# A two-helix minibinder against the ribosomal protein uS2m

Our target is uS2m, a protein of the small mitochondrial ribosomal subunit in Schizosaccharomyces pombe. The site is mostly helices and loops, with a little strand, and mixes hydrophobic side chains with charged groups and exposed backbone.

Here is the target: LKIRDWNHKIGAVVAPHYSPTLSIRNPAPPSQLSLPLLLSSGAHLGHSTSIWNPYTQPFIYGKREGIHIISLDQTMVYLRRAISVVRSIAKENGIILFIGTRNGQKDSVVAAAKRARGYHIFDRWLPGLLTNAREVQGKLGGSILCKDNRGKLIQTDKKPSYVFPDLMVILNPLENKSACLEAQKTHVPTIGIIDTDADPRMVTYPIPANDDSLRCTDLIAGLLSRVAEQEYQKANQAFEKDKFTLPL

And here is our starting binder, 66 residues long: GSLDEEDRKYNRYIIRIARADIEYTKDEAEETRENEDEYDEGYYERFMRNAAERLRELRAFIERLR

This is the structural model for those sequences.
């Protein structure tokens, strides 16, 4: 039996084909976050009970047809907290890194990063990107300060050779354990989608939700990036009001 | 087919969450209204319109599950 037939019986309205182009280009803002929106994305549909991670027990409503059902009241609470975190980071012009390395997530993380004026990773996390940033990232662009073989500082005209995010949004933490660990070691807060097969302790701000559904991961990435975009729009509007003067 | 007892239990749970979402939306809209002067006019109008639409949709959703 297909789980989609059950979703129809419980009132979830799901279009038969998912077209990510519209959802990714015009994602729902935080003011449109609602229970039906999460249901239609399949956010409540976890994995088989056979691959359950017991640390997700507080996030589980029950099971149906061999699948754990995620408690959407928990999803709403944690998602709203993640929104608040993104808003705070964006308000101070922090750097947000979106990570999504599973098939189909590329367009979502690229668009989210552009919207949030941040960075993205869709291919793979390179070990040491944070914990050995100077060496791993440094070959790509140089640095502001360098040392010669004698340890003497030399100045370059280049900007810093590496990016150090103020927040990481990880769509698939289970496949990016190295990123989660490096963030912990370097004290970078993380938001991550935690399905029933993942350990919620891997991230700072877990979002209990379905990590297999592109509708769901696109929804969450779009929503969080839209939060940052709205904060930048507020800043731009304040700036334009402050610069409004009679033409010379 | 007709809903079994587990489906009815889940629907009651979903309706409870939807009602909490309604109350949250009402509280958020009231807070925004009380602070109207702190928002750009376009922003405030869009926010209030989205809140009203969300309330309408949540109420219709609950009626479909009953």
């Amino acid at each position: 039996l297909k789980i989609r037939d059950w979703n129809h019986k419980i009132g979830a309205v799901v279009a038969p084909h998912y077209s990510p182009t519209l959802s990714i280009r015009n994602p729902a803002p935080p003011s449109q976050l609602s229970l039906p929106l999460l249901l239609s994305s399949g956010a409540h549909l976890g994995h088989s009970t056979s691959i359950w991670n017991p640390y997700t027990q507080p996030f589980i409503y029950g099971k149906r047809e061999g699948i754990h059902i995620i408690s959407l009241d928990q999803t709403m609470v944690y998602l709203r907290r993640a929104i608040s975190v993104v808003r705070s980071i964006a308000k101070e012009n922090g750097i947000i890194l979106f990570i999504g390395t599973r098939n189909g997530q590329k367009d979502s993380v690229v668009a989210a990063a552009k919207r949030a004026r941040g960075y993205h990773i869709f291919d793979r996390w390179l070990p040491g990107l944070l914990t050995n940033a100077r060496e791993v990232q440094g070959k790509l662009g140089g640095s502001i300060l360098c040392k010669d073989n004698r340890g003497k500082l030399i100045q370059t005209d280049k900007k810093p050779s590496y990016v150090f995010p103020d927040l990481m949004v990880i769509l698939n933490p289970l496949e990016n354990k190295s990123a989660c660990l490096e963030a912990q070691k370097t004290h970078v807060p993380t938001i991550g989608i935690i399905d029933t097969d993942a350990d919620p302790r891997m991230v700072t701000y877990p979002i209990p939700a379905n990590d297999d559904s592109l509708r769901c991961t696109d929804l969450i990435a779009g929503l969080l990036s839209r939060v940052a975009e709205q904060e930048y729009q507020k800043a731009n509007q304040a700036f334009e009001k402050d610069k409004f003067t009679l033409p010379l | 087919g007709s809903l079994d007892e587990e489906d009815r239990k889940y629907n009651r749970y979903i309706i409870r969450i939807a009602r909490a979402d309604i109350e949250y939306t009402k509280d958020e809209a009231e807070e925004t209204r009380e602070n109207e002067d702190e928002y750009d006019e376009g922003y405030y109008e869009r926010f209030m319109r989205n809140a009203a639409e969300r309330l309408r949709e949540l109420r219709a959703f609950i009626e479909r599950l009953r």

Every structure and binding effect we discuss is computed, and none is measured. Each mutant is built on the best design so far, which we call the template, and is compared with it.

## The binder's loop and two helices

We begin with Asp40Gln and Phe47His. Asp40, in the binder's loop, only grazes target Gln237, while Phe47, on helix 2, brushes target Ser31.

Predicted affinity decreases. Gln40 gains a hydrogen bond to target Gln237, but His47 finds no steady partner, and the binder's hydrogen bonds to target Trp6 and Ser31 disappear. Those losses may outweigh the gain.

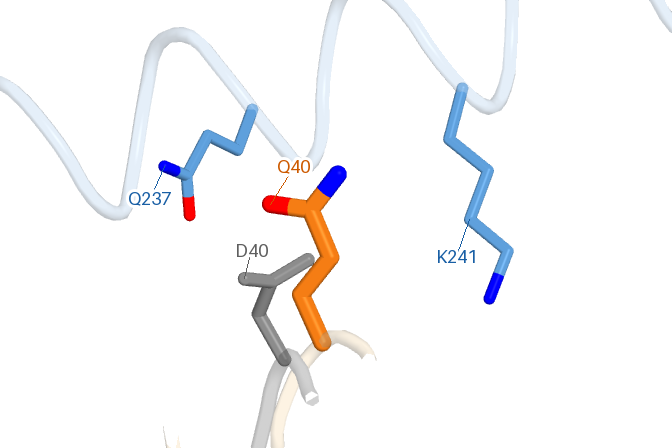
Asp40Gln near target Gln237 and Lys241, with the old side chain gray, the new one orange and target residues blue. In every panel, a dashed line is a polar contact in that particular model; some don't hold up in repeat predictions, and the text doesn't count them.

Next come Tyr24Glu and Phe61Asp. Tyr24, on helix 1, lies against target Arg80, and Phe61, on helix 2, covers target Pro36 and Leu39.

The result is a large decrease in predicted affinity, with no reliable bound structure. Putting a carboxylate against hydrophobic side chains is a plausible cause, though losing the tyrosine may also matter.

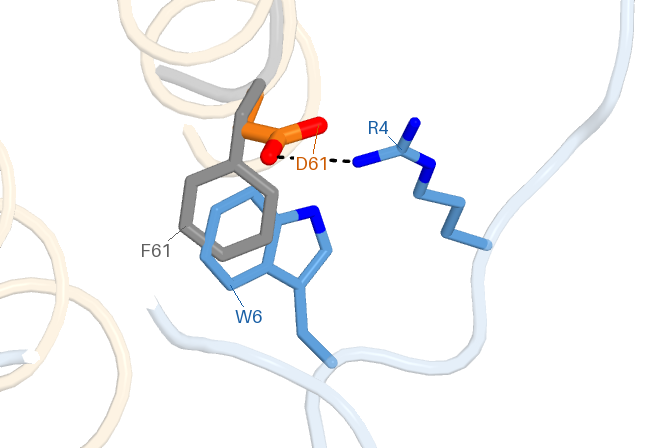
Phe61Asp, with the old binder laid onto the new pose, and target Arg4 and Trp6.

Now take Tyr10Ile and Asp21Met, both on helix 1. Tyr10 nestles among target Trp6, Ile10, Tyr61 and Ile69. Asp21 makes a salt bridge with target Arg80 and a hydrogen bond to the backbone of target Leu35.

Predicted affinity falls sharply, and the binder's placement becomes uncertain. Methionine cannot reproduce the aspartate's polar contacts, and isoleucine offers less surface than tyrosine, so either could contribute.

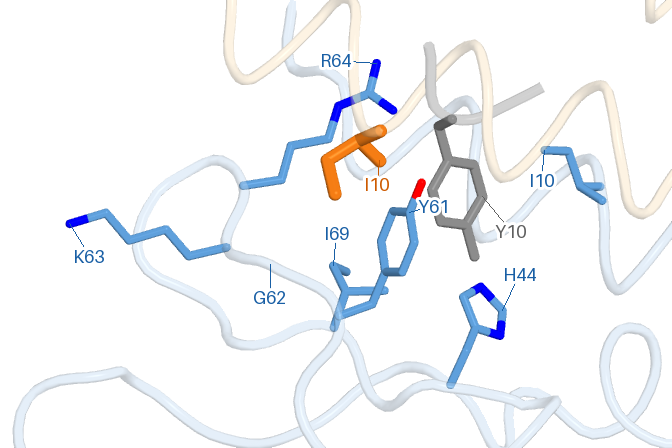
Tyr10Ile among target Ile10, His44, Tyr61, Arg64 and Ile69.

What about Tyr13Phe with Leu65Asp? Tyr13, on helix 1, rests against target Tyr61 and Asp73 and hydrogen-bonds to the latter. Leu65, near the end of helix 2, touches target Ile10.

Predicted affinity decreases greatly, leaving no dependable complex to inspect. The mutant removes a bonding hydroxyl and puts charge at a hydrophobic contact, and we cannot separate these likely costs.

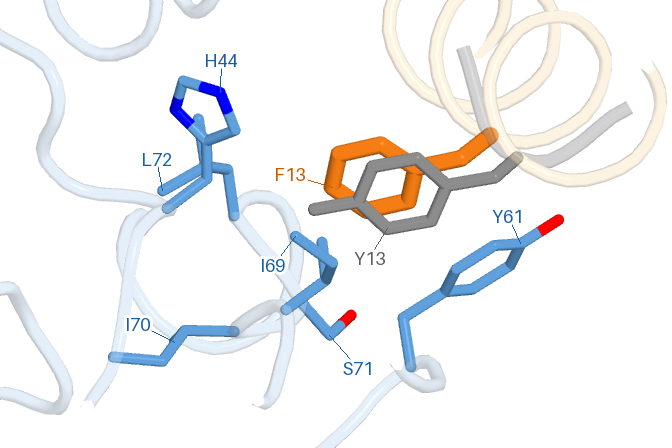
Tyr13Phe, with the old binder laid onto the new pose, near target Tyr61, Ile69 and Leu72.

Still on the starting template, we try Glu53Arg and Phe61Leu in helix 2. Glu53 has no steady target contact, while Phe61 sits on target Pro36 and Leu39.

Predicted affinity increases greatly, and this mutant becomes the template. Leu61 settles against target Gly11 and Leu35, Arg53 just reaches target Gln32, and binder Glu6 gains a salt bridge with target Arg64. Leucine may fit this hydrophobic surface better than a ring, but the charge reversal could also help.

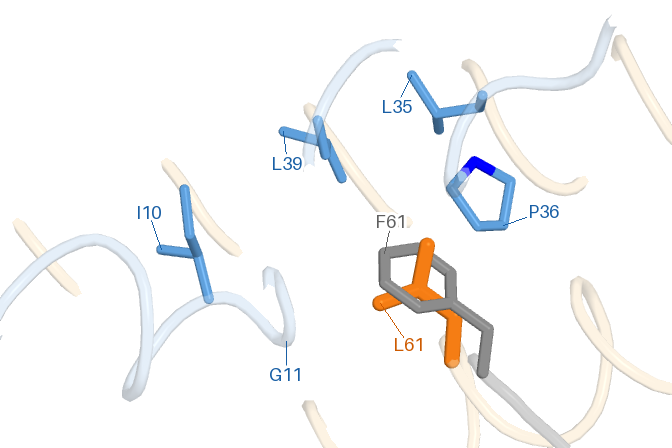
Phe61Leu among target Ile10, Gly11, Leu35, Pro36 and Leu39.

## Around target Ser31, Leu35 and Tyr61

Our next pair is Arg54Thr and Leu65Tyr. Arg54, on helix 2, hydrogen-bonds to the backbone of target Ser31 and Leu33, close to the like charge of target Arg80. Leu65 contacts target Ile10.

Here predicted affinity drops steeply. Tyr65 bonds to the backbone of target Ile10 and Gly11, but Thr54 only skims the surface. Threonine is probably too short to keep the arginine's backbone bonds.

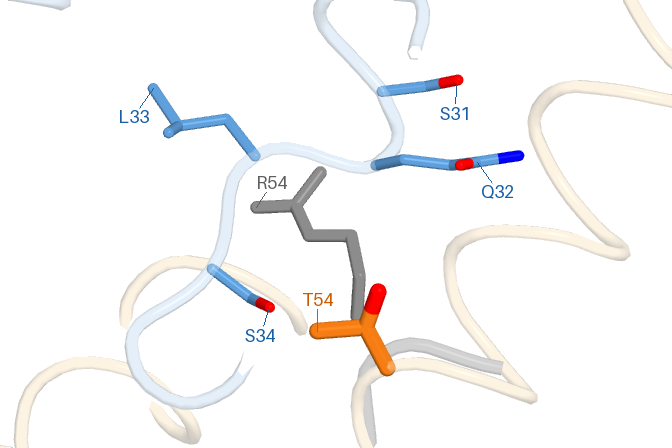
Arg54Thr beside target Ser31, Gln32, Leu33 and Ser34.

On helix 1, we combine Lys9Asp and Ile17Tyr. Binder Lys9 lightly touches target Tyr61, and Ile17 fits against target Leu35, Leu72 and Asp73.

We get a large decrease in predicted affinity and no trustworthy pose. Tyrosine may be too bulky to sit comfortably here, and reversing the charge at position 9 may add to the cost.

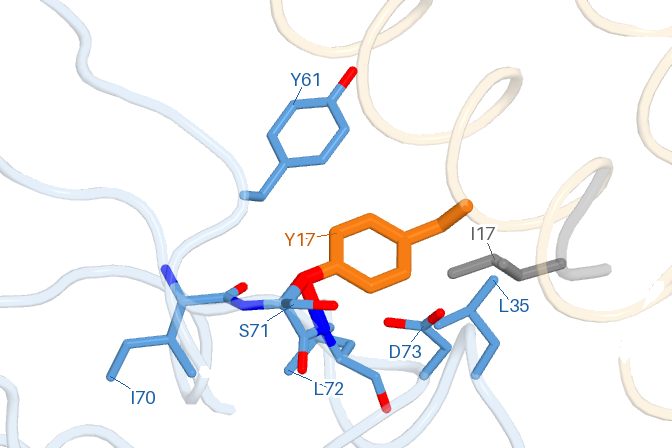
Ile17Tyr near target Leu35, Tyr61, Leu72 and Asp73.

Consider Tyr13Met with Asn50Met. In this template Tyr13 hydrogen-bonds to target Asp73 and the backbone of target Leu72. Asn50, on helix 2, bonds to target Ser31 and touches target Gln32.

Predicted affinity is far lower, and the binder cannot be placed with confidence. Methionine has neither a hydroxyl nor an amide, so lost hydrogen bonding on both helices is a reasonable explanation.

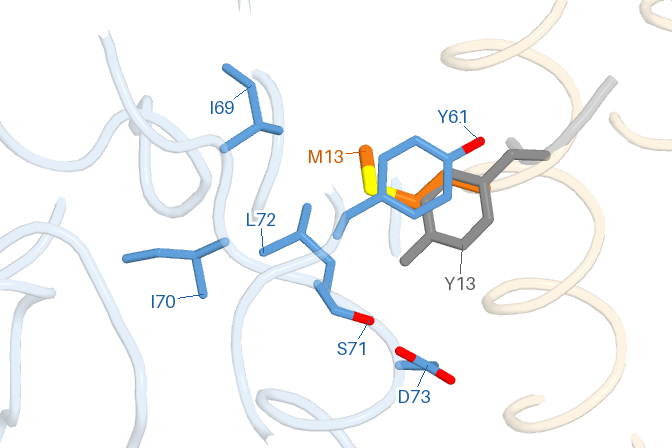
Tyr13Met near target Tyr61, Ile69, Leu72 and Asp73.

Arg54Thr now returns with Glu57Met. Arg54 holds the backbone of target Ser31 and Leu33, while Glu57, a turn further along, has only glancing contact with target Ser34 and Pro36.

The decrease in predicted affinity is large, with no convincing pose. Both mutants carrying Thr54 fare badly, which casts suspicion on it, although neither isolates it.

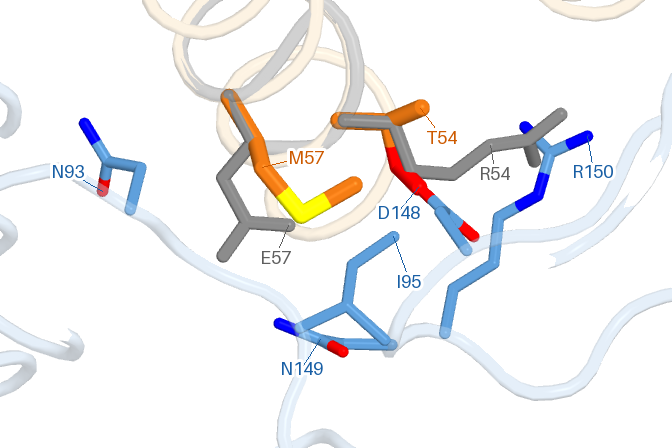
Arg54Thr and Glu57Met, with the old binder laid onto the new pose, and target Asn93, Ile95, Asp148, Asn149 and Arg150.

Next we pair Ile14Leu with Arg54Asn. Ile14, on helix 1, leans on target Leu39, and Arg54 makes those same backbone bonds near target Arg80.

Predicted affinity increases, and both substitutions enter the template. Asn54 keeps the bonds to target Ser31 and Leu33, while Leu14 meets target Ile10. Asparagine plausibly preserves the useful bonding without the charge repulsion, though the leucine may share the credit.

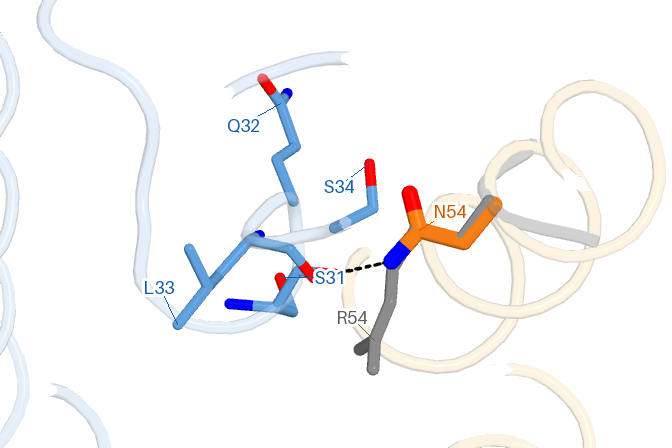
Arg54Asn beside target Ser31, Gln32, Leu33 and Ser34.

Lys9Val and Glu38Tyr lie toward opposite ends of helix 1. Binder Lys9 grazes target Tyr61, and Glu38 has no lasting target contact.

This time predicted affinity decreases. The new side chains contact no more than the old ones, so their own contacts do not explain it. Binder Tyr10 and Leu14 both lose target Ile10, which may reflect an indirect shift.

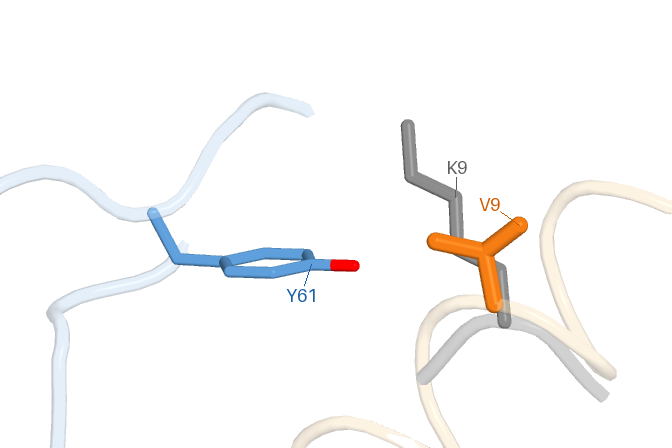
Lys9Val beside target Tyr61.

## Target Asp73 and Arg226

We turn to Ile17Val and Arg46Glu. Ile17 rests on target Leu35 and Asp73, while Arg46, on helix 2, has no steady partner on the target.

There is a slight increase in predicted affinity, and we carry both forward. Val17 keeps the same neighbors, and Glu46 forms a salt bridge with target Arg226. That pairing may help, but so may the smaller side chain at 17.

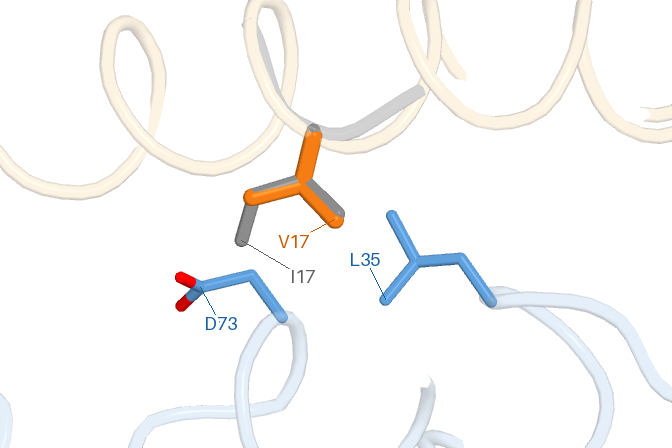
Ile17Val beside target Leu35 and Asp73.

From this template we make Tyr13Lys and Glu46Leu. Tyr13 lies on target Tyr61 and bonds to target Leu72 and Asp73, and Glu46 pairs with target Arg226.

Predicted affinity plunges, and no reliable pose emerges. Although lysine could in principle pair with the target's aspartate, it probably cannot replace both ring and hydroxyl. Leucine also removes the charge needed for the salt bridge.

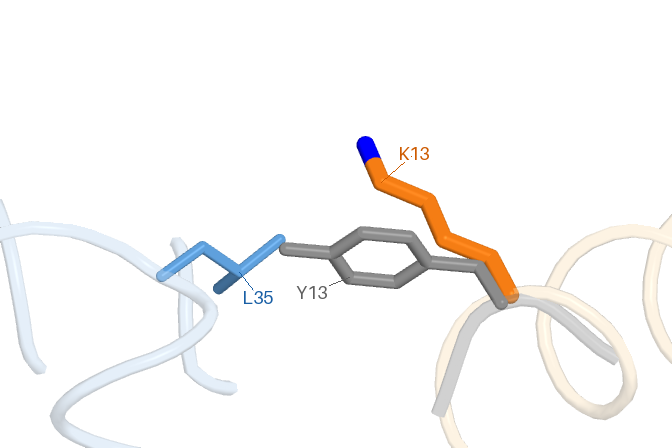
Tyr13Lys, with the old binder laid onto the new pose, and target Leu35.

Now look at Asp7Glu with Val17Tyr. Asp7, early in helix 1, hydrogen-bonds to target Trp6 and pairs with target Arg64. Val17 touches target Leu35 and Asp73.

The pair decreases predicted affinity. Glu7 keeps the salt bridge but loses the hydrogen bond. Tyr17 additionally reaches target Leu72 and Met76, yet binder Tyr13 and Leu14 each lose some packing, so the ring may be crowding its neighbors.

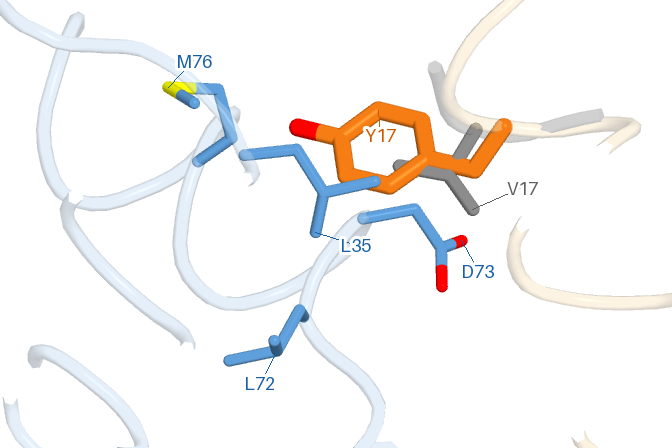
Val17Tyr among target Leu35, Leu72, Asp73 and Met76.

## Around target Arg80, Ser34 and Trp6

The next mutant carries Tyr24Trp and Asp40Ser. Tyr24 lies along target Arg80, and Asp40 now rests against target Gln237.

Predicted affinity is essentially unchanged, so the template stays. Trp24 still covers the arginine, and Ser40 hydrogen-bonds to the glutamine. Both positions seem to tolerate these exchanges, unless opposing effects cancel.

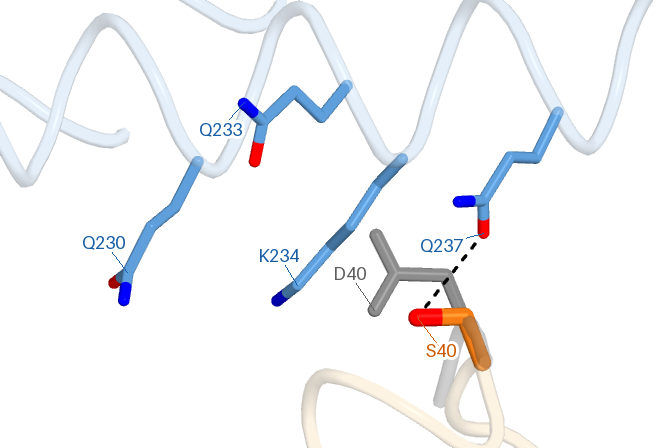
Asp40Ser near target Gln230, Gln233, Lys234 and Gln237.

On helix 2, we try Asn54Leu and Arg64Asn. Both original residues bond to target backbone, Asn54 at target Ser31 and Leu33, and binder Arg64 at target Gly11.

A large decrease in predicted affinity follows. Leu54 still touches target Gln32 and Ser34, but its side chain cannot hydrogen-bond, and Asn64 bonds to the backbone of target Leu1 instead. Together with the threonine mutants, this suggests that position 54 needs its backbone bonds.

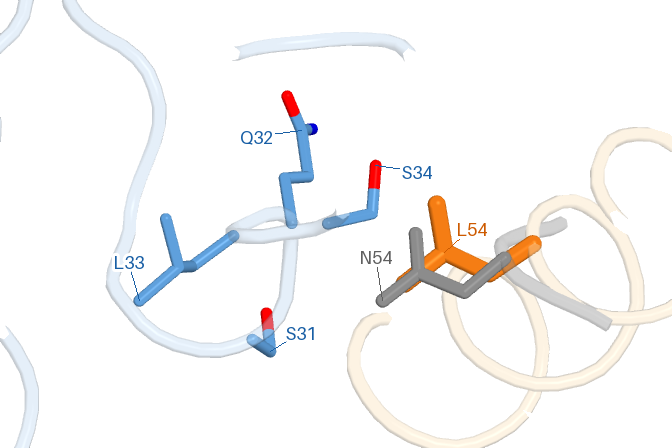
Asn54Leu beside target Ser31, Gln32, Leu33 and Ser34.

Then we have Asp21Trp and Tyr43Gln. Asp21 links target Arg80 and the backbone of target Leu35, while Tyr43, on helix 2, leans on target Gln230.

Predicted affinity decreases sharply. Trp21 spreads over target Leu33, Ser34, Leu35, Leu38 and Met76 and makes a different backbone bond, while Gln43 bonds to target Gln233. The added surface apparently cannot make up for the lost salt bridge and the lost packing on target Ile10.

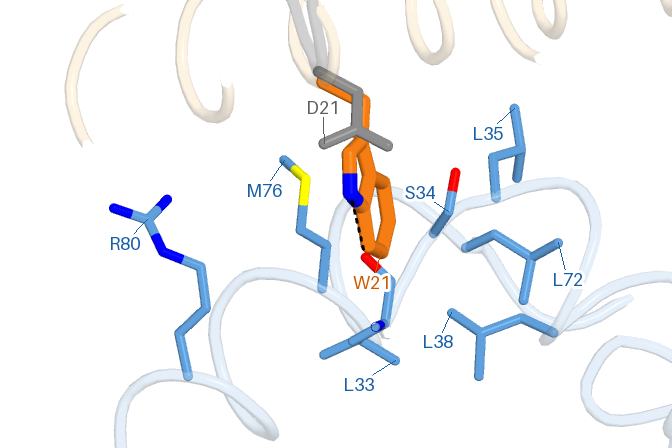
Asp21Trp among target Leu33, Leu35, Leu38, Met76 and Arg80.

Take Tyr10Leu with Glu46Val. Tyr10 contacts target Trp6, Ile10, Tyr61 and Ile69, and Glu46 pairs with target Arg226.

Predicted affinity holds about level, and we keep the template. Leu10 retains target Trp6 and Tyr61, while Val46 has no steady contact. New salt bridges, from binder Asp4 and Glu6 to target Lys2 and Arg64 respectively, may compensate. Neither original side chain appears indispensable.

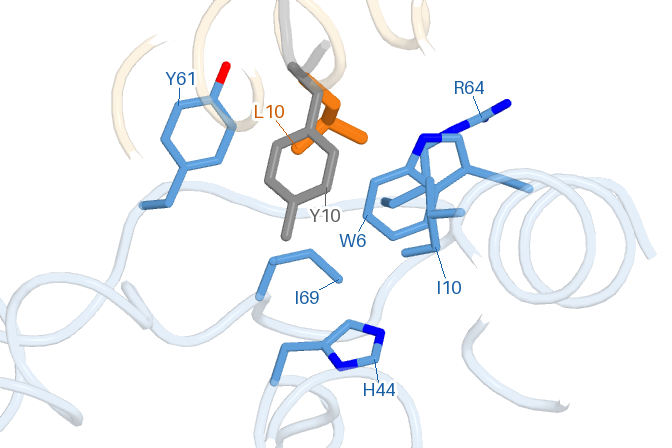
Tyr10Leu among target Trp6, Ile10, Tyr61 and Ile69.

## The interface as a whole

The best design carries Ile14Leu, Ile17Val, Arg46Glu, Glu53Arg, Arg54Asn and Phe61Leu. Its predicted affinity is far above the start's, and its interface is modelled with confidence.

Its sequence is: GSLDEEDRKYNRYLIRVARADIEYTKDEAEETRENEDEYDEGYYEEFMRNAARNLRELRALIERLR

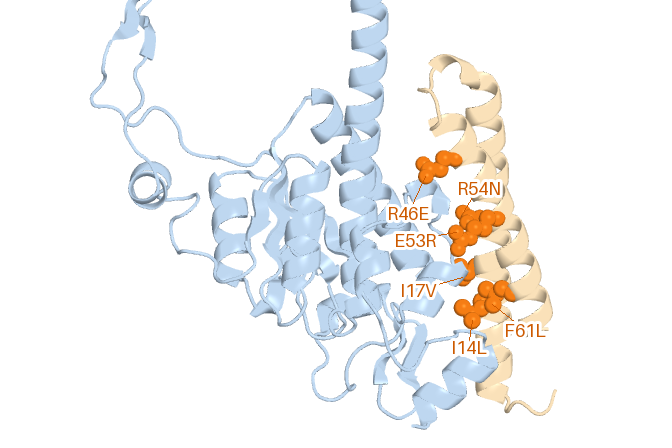
The final complex, with the target pale blue, the binder pale orange and side chains that differ from the start as orange spheres.

So what does this target want? Because the substitutions come in pairs, our reading of each position is an inference. The predictions favor moderately sized aliphatic side chains over target Ile10, Leu35, Pro36 and Leu39: leucine at binder positions 14, 58, 61 and 65, and valine or isoleucine at 17. Binder position 10 accepts tyrosine or leucine against target Trp6 and Tyr61.

They also favor well-placed polar groups: Tyr13 at target Leu72 and Asp73, Asp21 at target Arg80, Asp7 at target Trp6 and Arg64, and Asn50 and Asn54 along target Ser31 to Leu33. Binder positions 24, 40 and 46 look more forgiving.

The changes to avoid, by these predictions, are negative charge at binder positions 61 and 65, bulky rings at 17 and 21, and side chains that give up the hydrogen bonds at 13 or 54, even when the mutant gains contacts elsewhere.